# Side-chain recognition between a minibinder and a bacterial four helix bundle protein

The target was a four helix bundle protein from bacteria.

Target sequence: MVKVGSYEKIKAWQKAHLLALEVYLATRTFPKEEVFGLTSQLRRAAISIPTNIVEGYARQNQKVFGTFLDTAYASLVEVKYLLQFSFEIGYLGKSDFTRLESLADEVGKVLWVYMKEVKSDSRKQKAESP

Starting binder sequence: MDDKTLLKIAKLVGRIFSAMDIAEENGDAELMYMLDGFLFRLLLVTDDESFEKVYADSDRDHAEHMRR

Predicted structure:
Amino acid sequence: MVKVGSYEKIKAWQKAHLLALEVYLATRTFPKEEVFGLTSQLRRAAISIPTNIVEGYARQNQKVFGTFLDTAYASLVEVKYLLQFSFEIGYLGKSDFTRLESLADEVGKVLWVYMKEVKSDSRKQKAESP
Amino acid sequence: MDDKTLLKIAKLVGRIFSAMDIAEENGDAELMYMLDGFLFRLLLVTDDESFEKVYADSDRDHAEHMRR
């Protein structure tokens, strides 16, 4: 049974929240013409990671929570791609790219472990249902 | 912050994304900048200490932006 009031204690959420914050800070200097393009896409993908974790957790159904975690992981993959692209076209400096890539890798490792735990619990919850 | 408030913020992010789709469709850069700024503040509100710090900085940055 997952306890209510523990979103920020979820390790995956904590790291995803930090990644999203760091992405917003690093993209402040992107060109204005990217306002509907790369800047928006990268920021939206980054914030989607922690918000999907929170929304899925709040559903109090482990199968549904697992689906939200899948979506969060897909958003993380998009963040990784867009960070690499932003670096390649010169919008991100090497220092920022290296730091953000490391944060994204850390989020991926923790999120993947958590997804395995939630999906395992989902199978137990399904088996316990009348 | 409690779970109900975090959930409301998460759902609000989804509504902001929908508004961003409209801003993009209409080419409304000013609305897009407003919505991006709002998303950033929502990220910070989940940590009251960080929110107070960034709120002070954000007010100064906003005033500078309006003067551009």
């Amino acid at each position: 049974m997952v306890k209510v009031g523990s979103y920020e204690k979820i390790k995956a959420w904590q790291k995803a929240h930090l990644l999203a914050l760091e992405v917003y800070l690093a993209t402040r200097t992107f060109p204005k013409e990217e306002v509907f393009g790369l800047t928006s896409q990268l920021r939206r993908a980054a914030i989607s990671i922690p918000t999907n974790i929170v929304e899925g957790y709040a559903r109090q159904n482990q199968k549904v929570f697992g689906t939200f975690l899948d979506t969060a992981y897909a958003s993380l993959v998009e963040v990784k791609y867009l960070l690499q692209f932003s670096f390649e076209i010169g919008y991100l400096g090497k220092s920022d790219f290296t730091r953000l890539e490391s944060l994204a890798d850390e989020v991926g490792k923790v999120l993947w472990v958590y997804m395995k735990e939630v999906k395992s619990d989902s199978r137990k919850q399904k088996a316990e249902s009348p | 912050m409690d779970d109900k408030t975090l959930l409301k913020i998460a759902k609000l992010v989804g509504r902001i994304f929908s508004a961003m789709d409209i801003a993009e469709e209409n080419g409304d850069a000013e609305l897009m900048y407003m919505l991006d700024g709002f998303l950033f503040r929502l990220l910070l509100v989940t940590d009251d200490e960080s929110f107070e710090k960034v709120y002070a900085d954000s007010d100064r940055d906003h005033a500078e932006h309006m003067r551009r």

All structures and outcomes were computed rather than measured, with each substitution's effect inferred from how a model rated the predicted interface.

## The Arg44 and Val35 region

The first mutant combined M20F, D21Q and M32F and was a poorer predicted binder than the starting design. The binder's Met20 had rested against target Arg44, Asp21 had formed a salt bridge with that arginine, and Met32 had met target Val35 and Phe36. The mutant could not be placed reliably. Losing the charge pair or replacing flexible methionines with rigid rings may have been responsible.

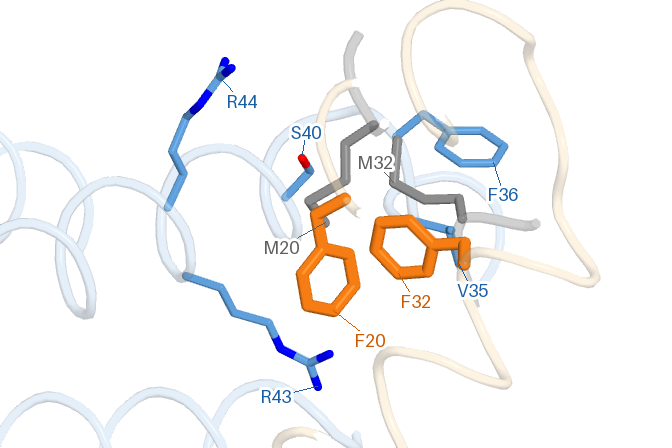
M32F and M20F near target Val35, Phe36, Ser40, Arg43 and Arg44, with old side chains gray, new ones orange and target residues blue. Only one of the repeated predictions is pictured each time, with dashes for its possible hydrogen bonds; the description keeps to bonds found in a majority of the models.

Y33R left predicted binding about the same. The binder's Tyr33 had leaned on target Val35, whereas the arginine found no lasting partner, so that contact appeared dispensable. The starting design remained the running best.

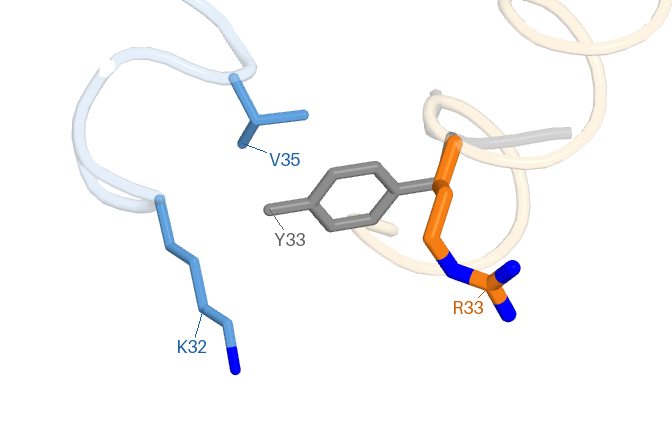
Y33R beside target Lys32 and Val35.

## The His17 pocket and the surface around Ile47

Together, D21H, Y33Q and L43I gave a poorer predicted binder, with no dependable pose. Besides removing the acid paired with target Arg44 and the ring beside Val35, this mutant altered the binder's Leu43. That leucine had nestled among target His17, Ala20, Leu21, Tyr24 and Ile47, with a backbone hydrogen bond to His17. Isoleucine branches closer to the backbone and might have fitted less well, but its effect was not isolated.

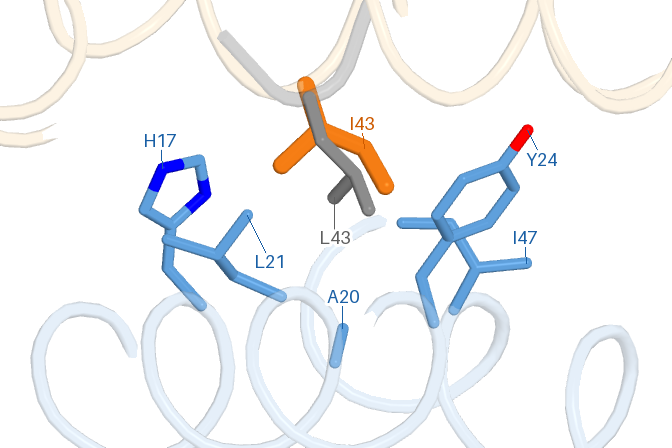
L43I among target His17, Ala20, Leu21, Tyr24 and Ile47.

L43A alone also made a poorer predicted binder, and its position on the target was uncertain. A methyl group could hardly have filled the space occupied by leucine, which suggested that the largely nonpolar pocket needed a substantial side chain.

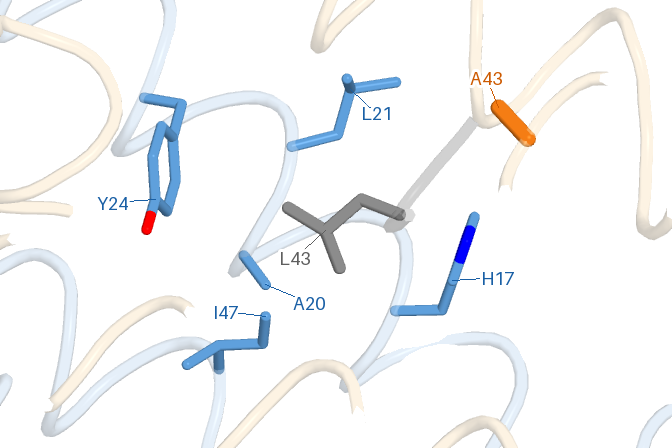
L43A laid onto the earlier design's pose, with target His17, Ala20, Leu21, Tyr24 and Ile47.

The F17Y mutant was a far poorer predicted binder. The binder's Phe17 had lain against target Arg44 and Ile47 and shared a backbone hydrogen bond with Arg44. Adding just a hydroxyl left no reliable pose, perhaps because the site offered it neither room nor a polar partner.

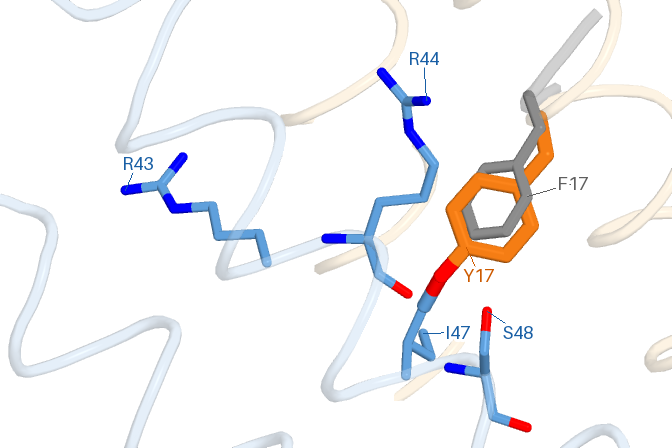
F17Y near target Arg43, Arg44, Ile47 and Ser48.

Combining A29Q, L43Y and T46V likewise produced a far poorer predicted binder that could not be placed with confidence. The binder's Ala29 had touched target Phe36, while Thr46 had met Trp13 and hydrogen-bonded to His17. Valine could not make that side-chain bond, and tyrosine may have overfilled the leucine's pocket, but the causes could not be separated.

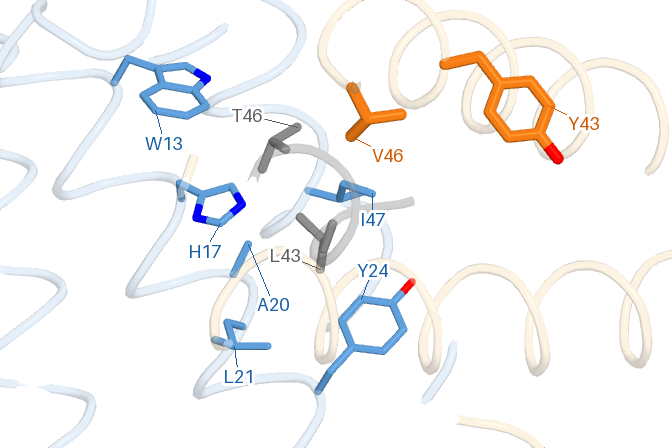
L43Y and T46V laid onto the earlier design's pose, with target Trp13, His17, Ala20, Leu21, Tyr24 and Ile47.

With F17D, the design was a poorer predicted binder and again lacked a trustworthy pose. Although aspartate complements the charge of target Arg44, it offers little surface to the arginine's aliphatic stem or to Ile47. Nonpolar fit seemed to matter more here than charge.

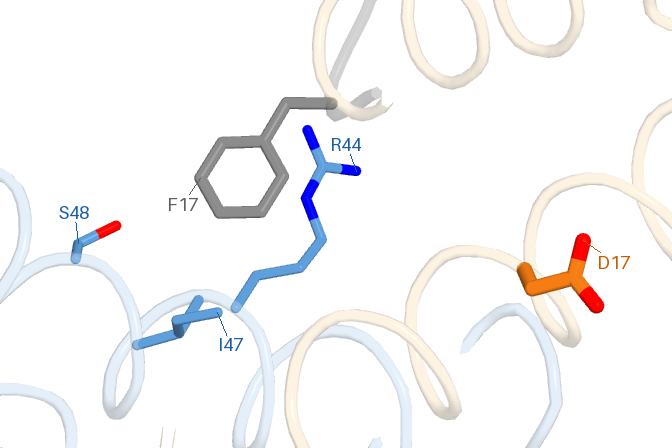
F17D laid onto the earlier design's pose, with target Arg44, Ile47 and Ser48.

## The target's N-terminus and the binder's periphery

The mutant carrying L6Q, Y33R and E49A was a better predicted binder and became the running best. The binder's Leu6 had rested on target Tyr7, whereas Gln6 hydrogen-bonded to Lys9 and touched Val54. Binder Arg33 only grazed target Val35, and position 49 had no regular contact before or after. Elsewhere, binder Asp3 gained a salt bridge to target Lys9, and target Tyr24 exchanged its contact with binder Leu43 for packing and a backbone hydrogen bond with binder Asp36. The new polar links may have helped, although no single substitution could be credited.

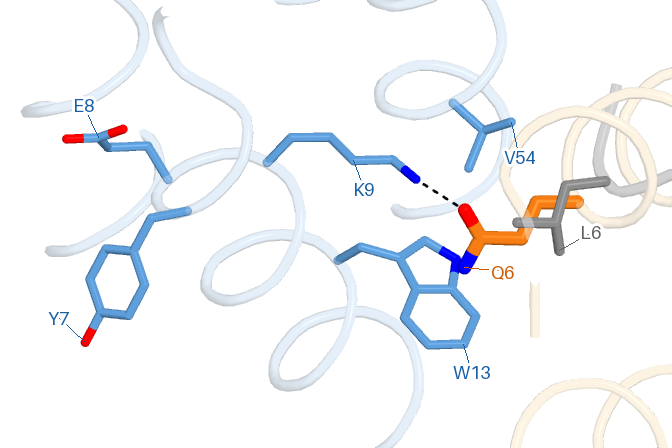
L6Q with target Tyr7, Glu8, Lys9, Trp13 and Val54.

Adding T46K yielded a far better predicted binder, the new running best, and later mutants carried all four substitutions unless they replaced one. The binder's Lys46 gave up the threonine's contacts with target Trp13 and His17 and made no lasting ones itself, so local contacts did not explain the gain.

Instead, the binder's N-terminus rearranged. Its Met1 formed backbone-to-backbone hydrogen bonds with target Lys3 and Gly5, and a further backbone hydrogen bond with Glu8. Both links to target Lys9 disappeared, as did the contact between binder Gln6 and target Val54. The benefit may have come indirectly through this new arrangement.

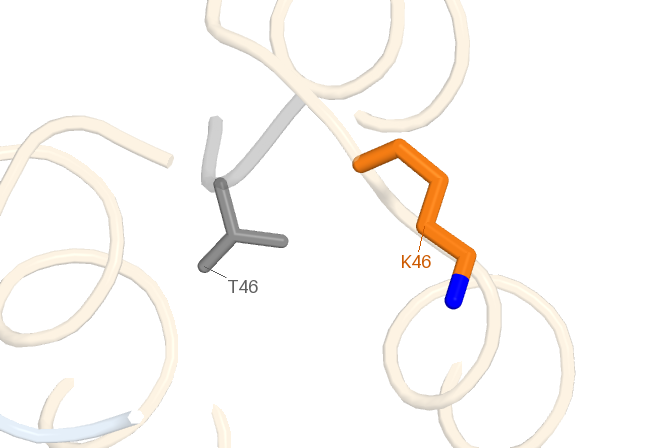
T46K, with the old binder laid onto the new pose and no target residue close enough to be drawn.

A19L, D47N and D59E together made a far poorer predicted binder than the running best. None of these binder positions had held a steady target contact. Glu59 now formed a salt bridge with target Arg28, and binder Leu44 reached target Leu21, but binder Met1 lost its bond to target Lys3. These changes did not readily explain so large a decline.

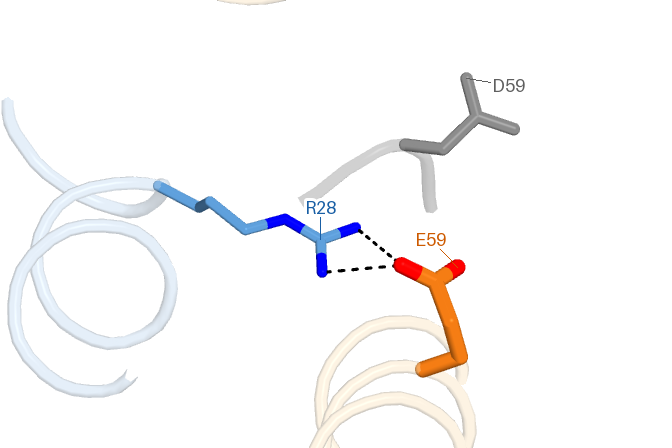
D59E and target Arg28, with the old binder laid onto the new pose.

## Helix 1 along the target

The V13T, M20L and M66R mutant was also a far poorer predicted binder. The binder's Val13 had touched target Ile47 and Thr51, while the more polar threonine kept only Thr51. Binder Leu20 still met target Arg44, and position 66 stayed off the interface. Arg44 gained a salt bridge with binder Glu24 but lost its backbone hydrogen bond with Phe17. Looser packing around target Ile47 was one possible cause.

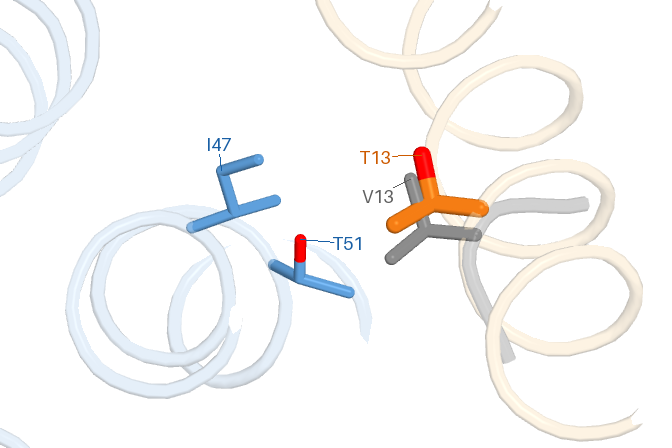
V13T beside target Ile47 and Thr51.

A poorer predicted binder resulted from D3I, A19L and D48L. In the running best, binder Asp3 lay against target Ser6 and Tyr7 and hydrogen-bonded to both the backbone and the side chain of Ser6. Isoleucine, with no polar side-chain atoms, met target Tyr57 instead, and neither new leucine engaged the target. Binder Gln6 gained contacts with target Trp13 and Val54, but Met1 lost its hydrogen bonds, suggesting that the N-terminal arrangement had come undone.

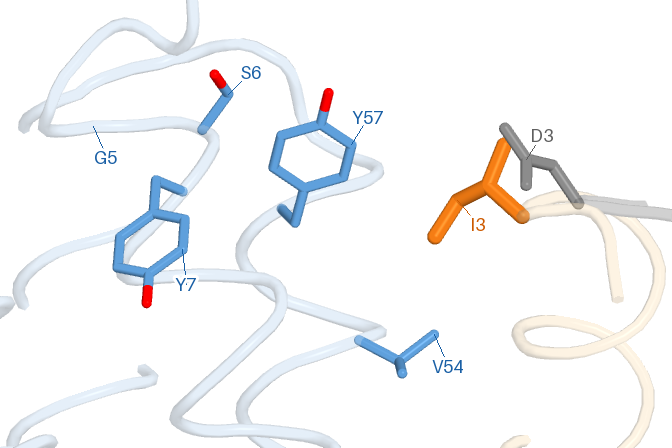
D3I with target Gly5, Ser6, Tyr7, Val54 and Tyr57.

F17I proved a poorer predicted binder. The isoleucine still touched target Arg44 but lost the Ile47 contact and the backbone hydrogen bond. Binder Glu24 paired with Arg44 and Gln6 reached target Val54, while Met1 lost its bond to target Gly5. Hydrophobicity alone seemed insufficient at position 17, where the phenyl ring's reach and shape probably counted.

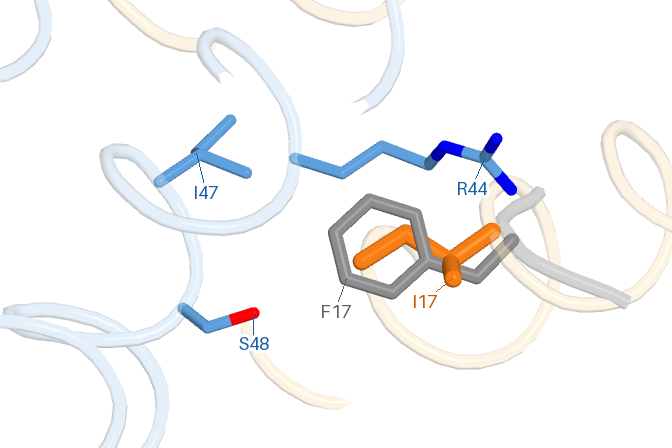
F17I near target Arg44, Ile47 and Ser48.

When Q6L, F17N and D59E were combined, the mutant was a far poorer predicted binder. Binder Gln6 had touched only target Tyr7, and the restored leucine added Trp13 and Val54. Binder Asn17 kept the backbone bond to target Arg44 and added another hydrogen bond, but no longer reached Ile47. Glu59 found no lasting partner, and binder Met1 lost its bonds to target Lys3 and Gly5. The result agreed with a need for phenylalanine at 17, without isolating it.

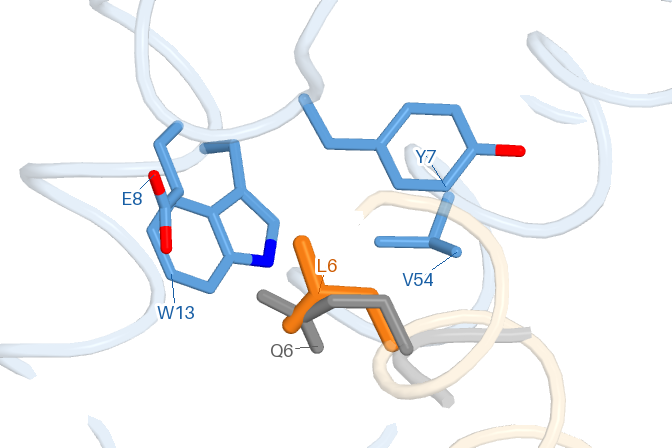
Q6L with target Tyr7, Glu8, Trp13 and Val54.

## Helices 2 and 3

R33Q, D36N and L39F gave a poorer predicted binder. Binder position 33 lost its faint contact with target Val35. Neutral Asn36 replaced the salt bridge to target Arg43 with a hydrogen bond and gained a backbone hydrogen bond with Tyr24. Binder Phe39 kept the leucine's contacts with target Tyr24 and Ile47 and added Arg43.

Elsewhere, binder Gln6 and Ala10 reached target Trp13 and Glu55, respectively, but the bonds from binder Met1 to target Lys3 and binder Phe17 to target Arg44 were lost. The missing charge pair or a shift forced by the larger ring may have outweighed the new contacts.

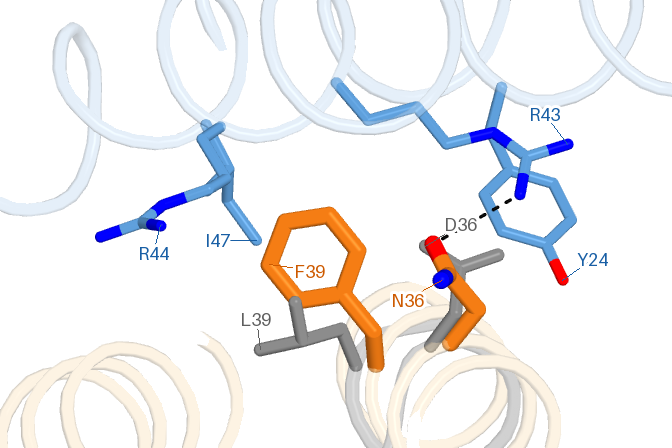
D36N and L39F among target Tyr24, Arg43, Arg44 and Ile47.

S50Q was neither a better nor a poorer predicted binder, and it was not carried forward. Neither side chain engaged the target from this position in helix 3, and a new contact between binder Gln6 and target Val54 brought no evident benefit.

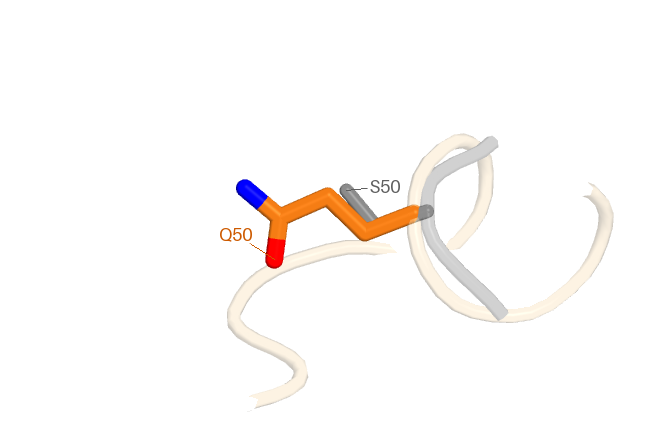
S50Q, with no target residue close enough to be drawn.

## The Ser6 edge and the nonpolar center

On its own, D3K made a poorer predicted binder. Like isoleucine before it, lysine abandoned target Ser6 and Tyr7 for Tyr57. Binder Met1 lost its bonds to target Lys3 and Gly5, and binder Ala10 parted from target Val54. Both replacements suggested that aspartate's short, hydrogen-bond-accepting side chain helped hold the two N-termini together.

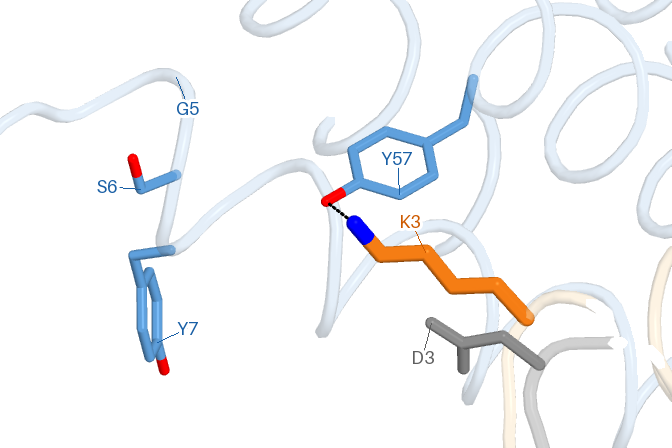
D3K with target Gly5, Ser6, Tyr7 and Tyr57.

The mutant with A10V, L39M and L43D was a far poorer predicted binder, with no reliable pose. The binder's small Ala10 had sat against target Thr51 and Val54, and Leu39 against Tyr24 and Ile47. Putting a charge into the pocket of binder Leu43 was a plausible cause, though crowding at position 10 or altered packing at 39 could have contributed.

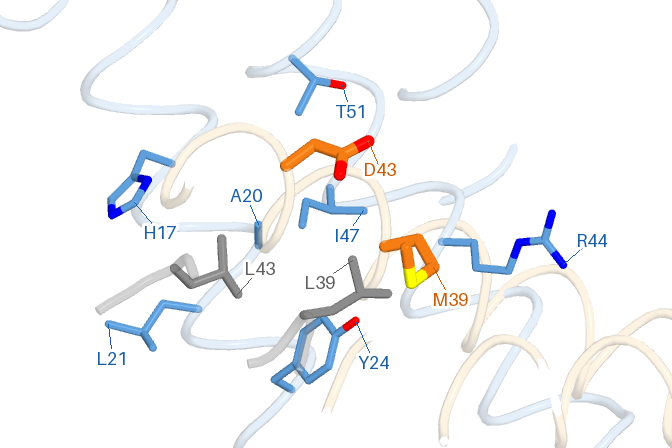
L43D and L39M laid onto the earlier design's pose, with target His17, Ala20, Leu21, Tyr24, Arg44, Ile47 and Thr51.

## The interface as a whole

The best design overall carried L6Q, Y33R, T46K and E49A. It was a far better predicted binder than the starting design, and its interface was modelled with confidence.

Final binder sequence: MDDKTQLKIAKLVGRIFSAMDIAEENGDAELMRMLDGFLFRLLLVKDDASFEKVYADSDRDHAEHMRR

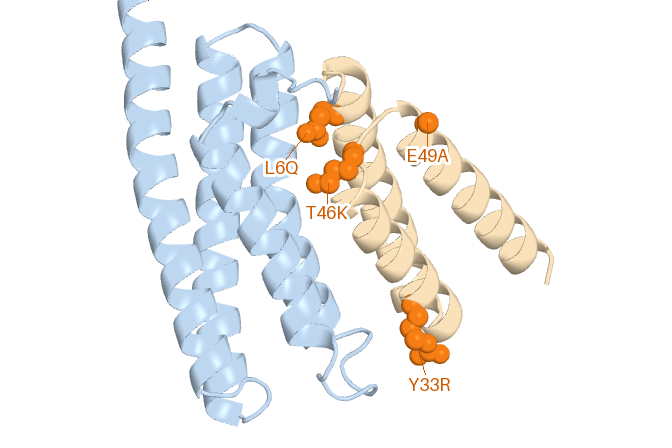
The whole final complex, with the target pale blue, the binder pale orange and the side chains that differ from the start as orange spheres.

The predictions favored a closely fitted nonpolar center, with binder Phe17 against target Arg44 and Ile47 and binder Leu43 in the pocket beside target His17. Every mutant that changed either residue was a poorer predicted binder. Binder Ala10, Val13 and Leu39 extended this surface, and Asp21 and Asp36 paired with target Arg44 and Arg43, although these five were changed only in combinations.

At the edge, the predictions favored binder Asp3 hydrogen-bonded to target Ser6, with the Met1 backbone lying along the target's N-terminus. Lysine was preferred to threonine at binder position 46, apparently for indirect reasons, while positions 33 and 50 tolerated the single substitutions tried. The changes to avoid, on this computed evidence, were altering the size or polarity of binder residues 17 and 43, replacing Asp3, and adding peripheral contacts at the expense of the central packing or the N-terminal hydrogen bonds.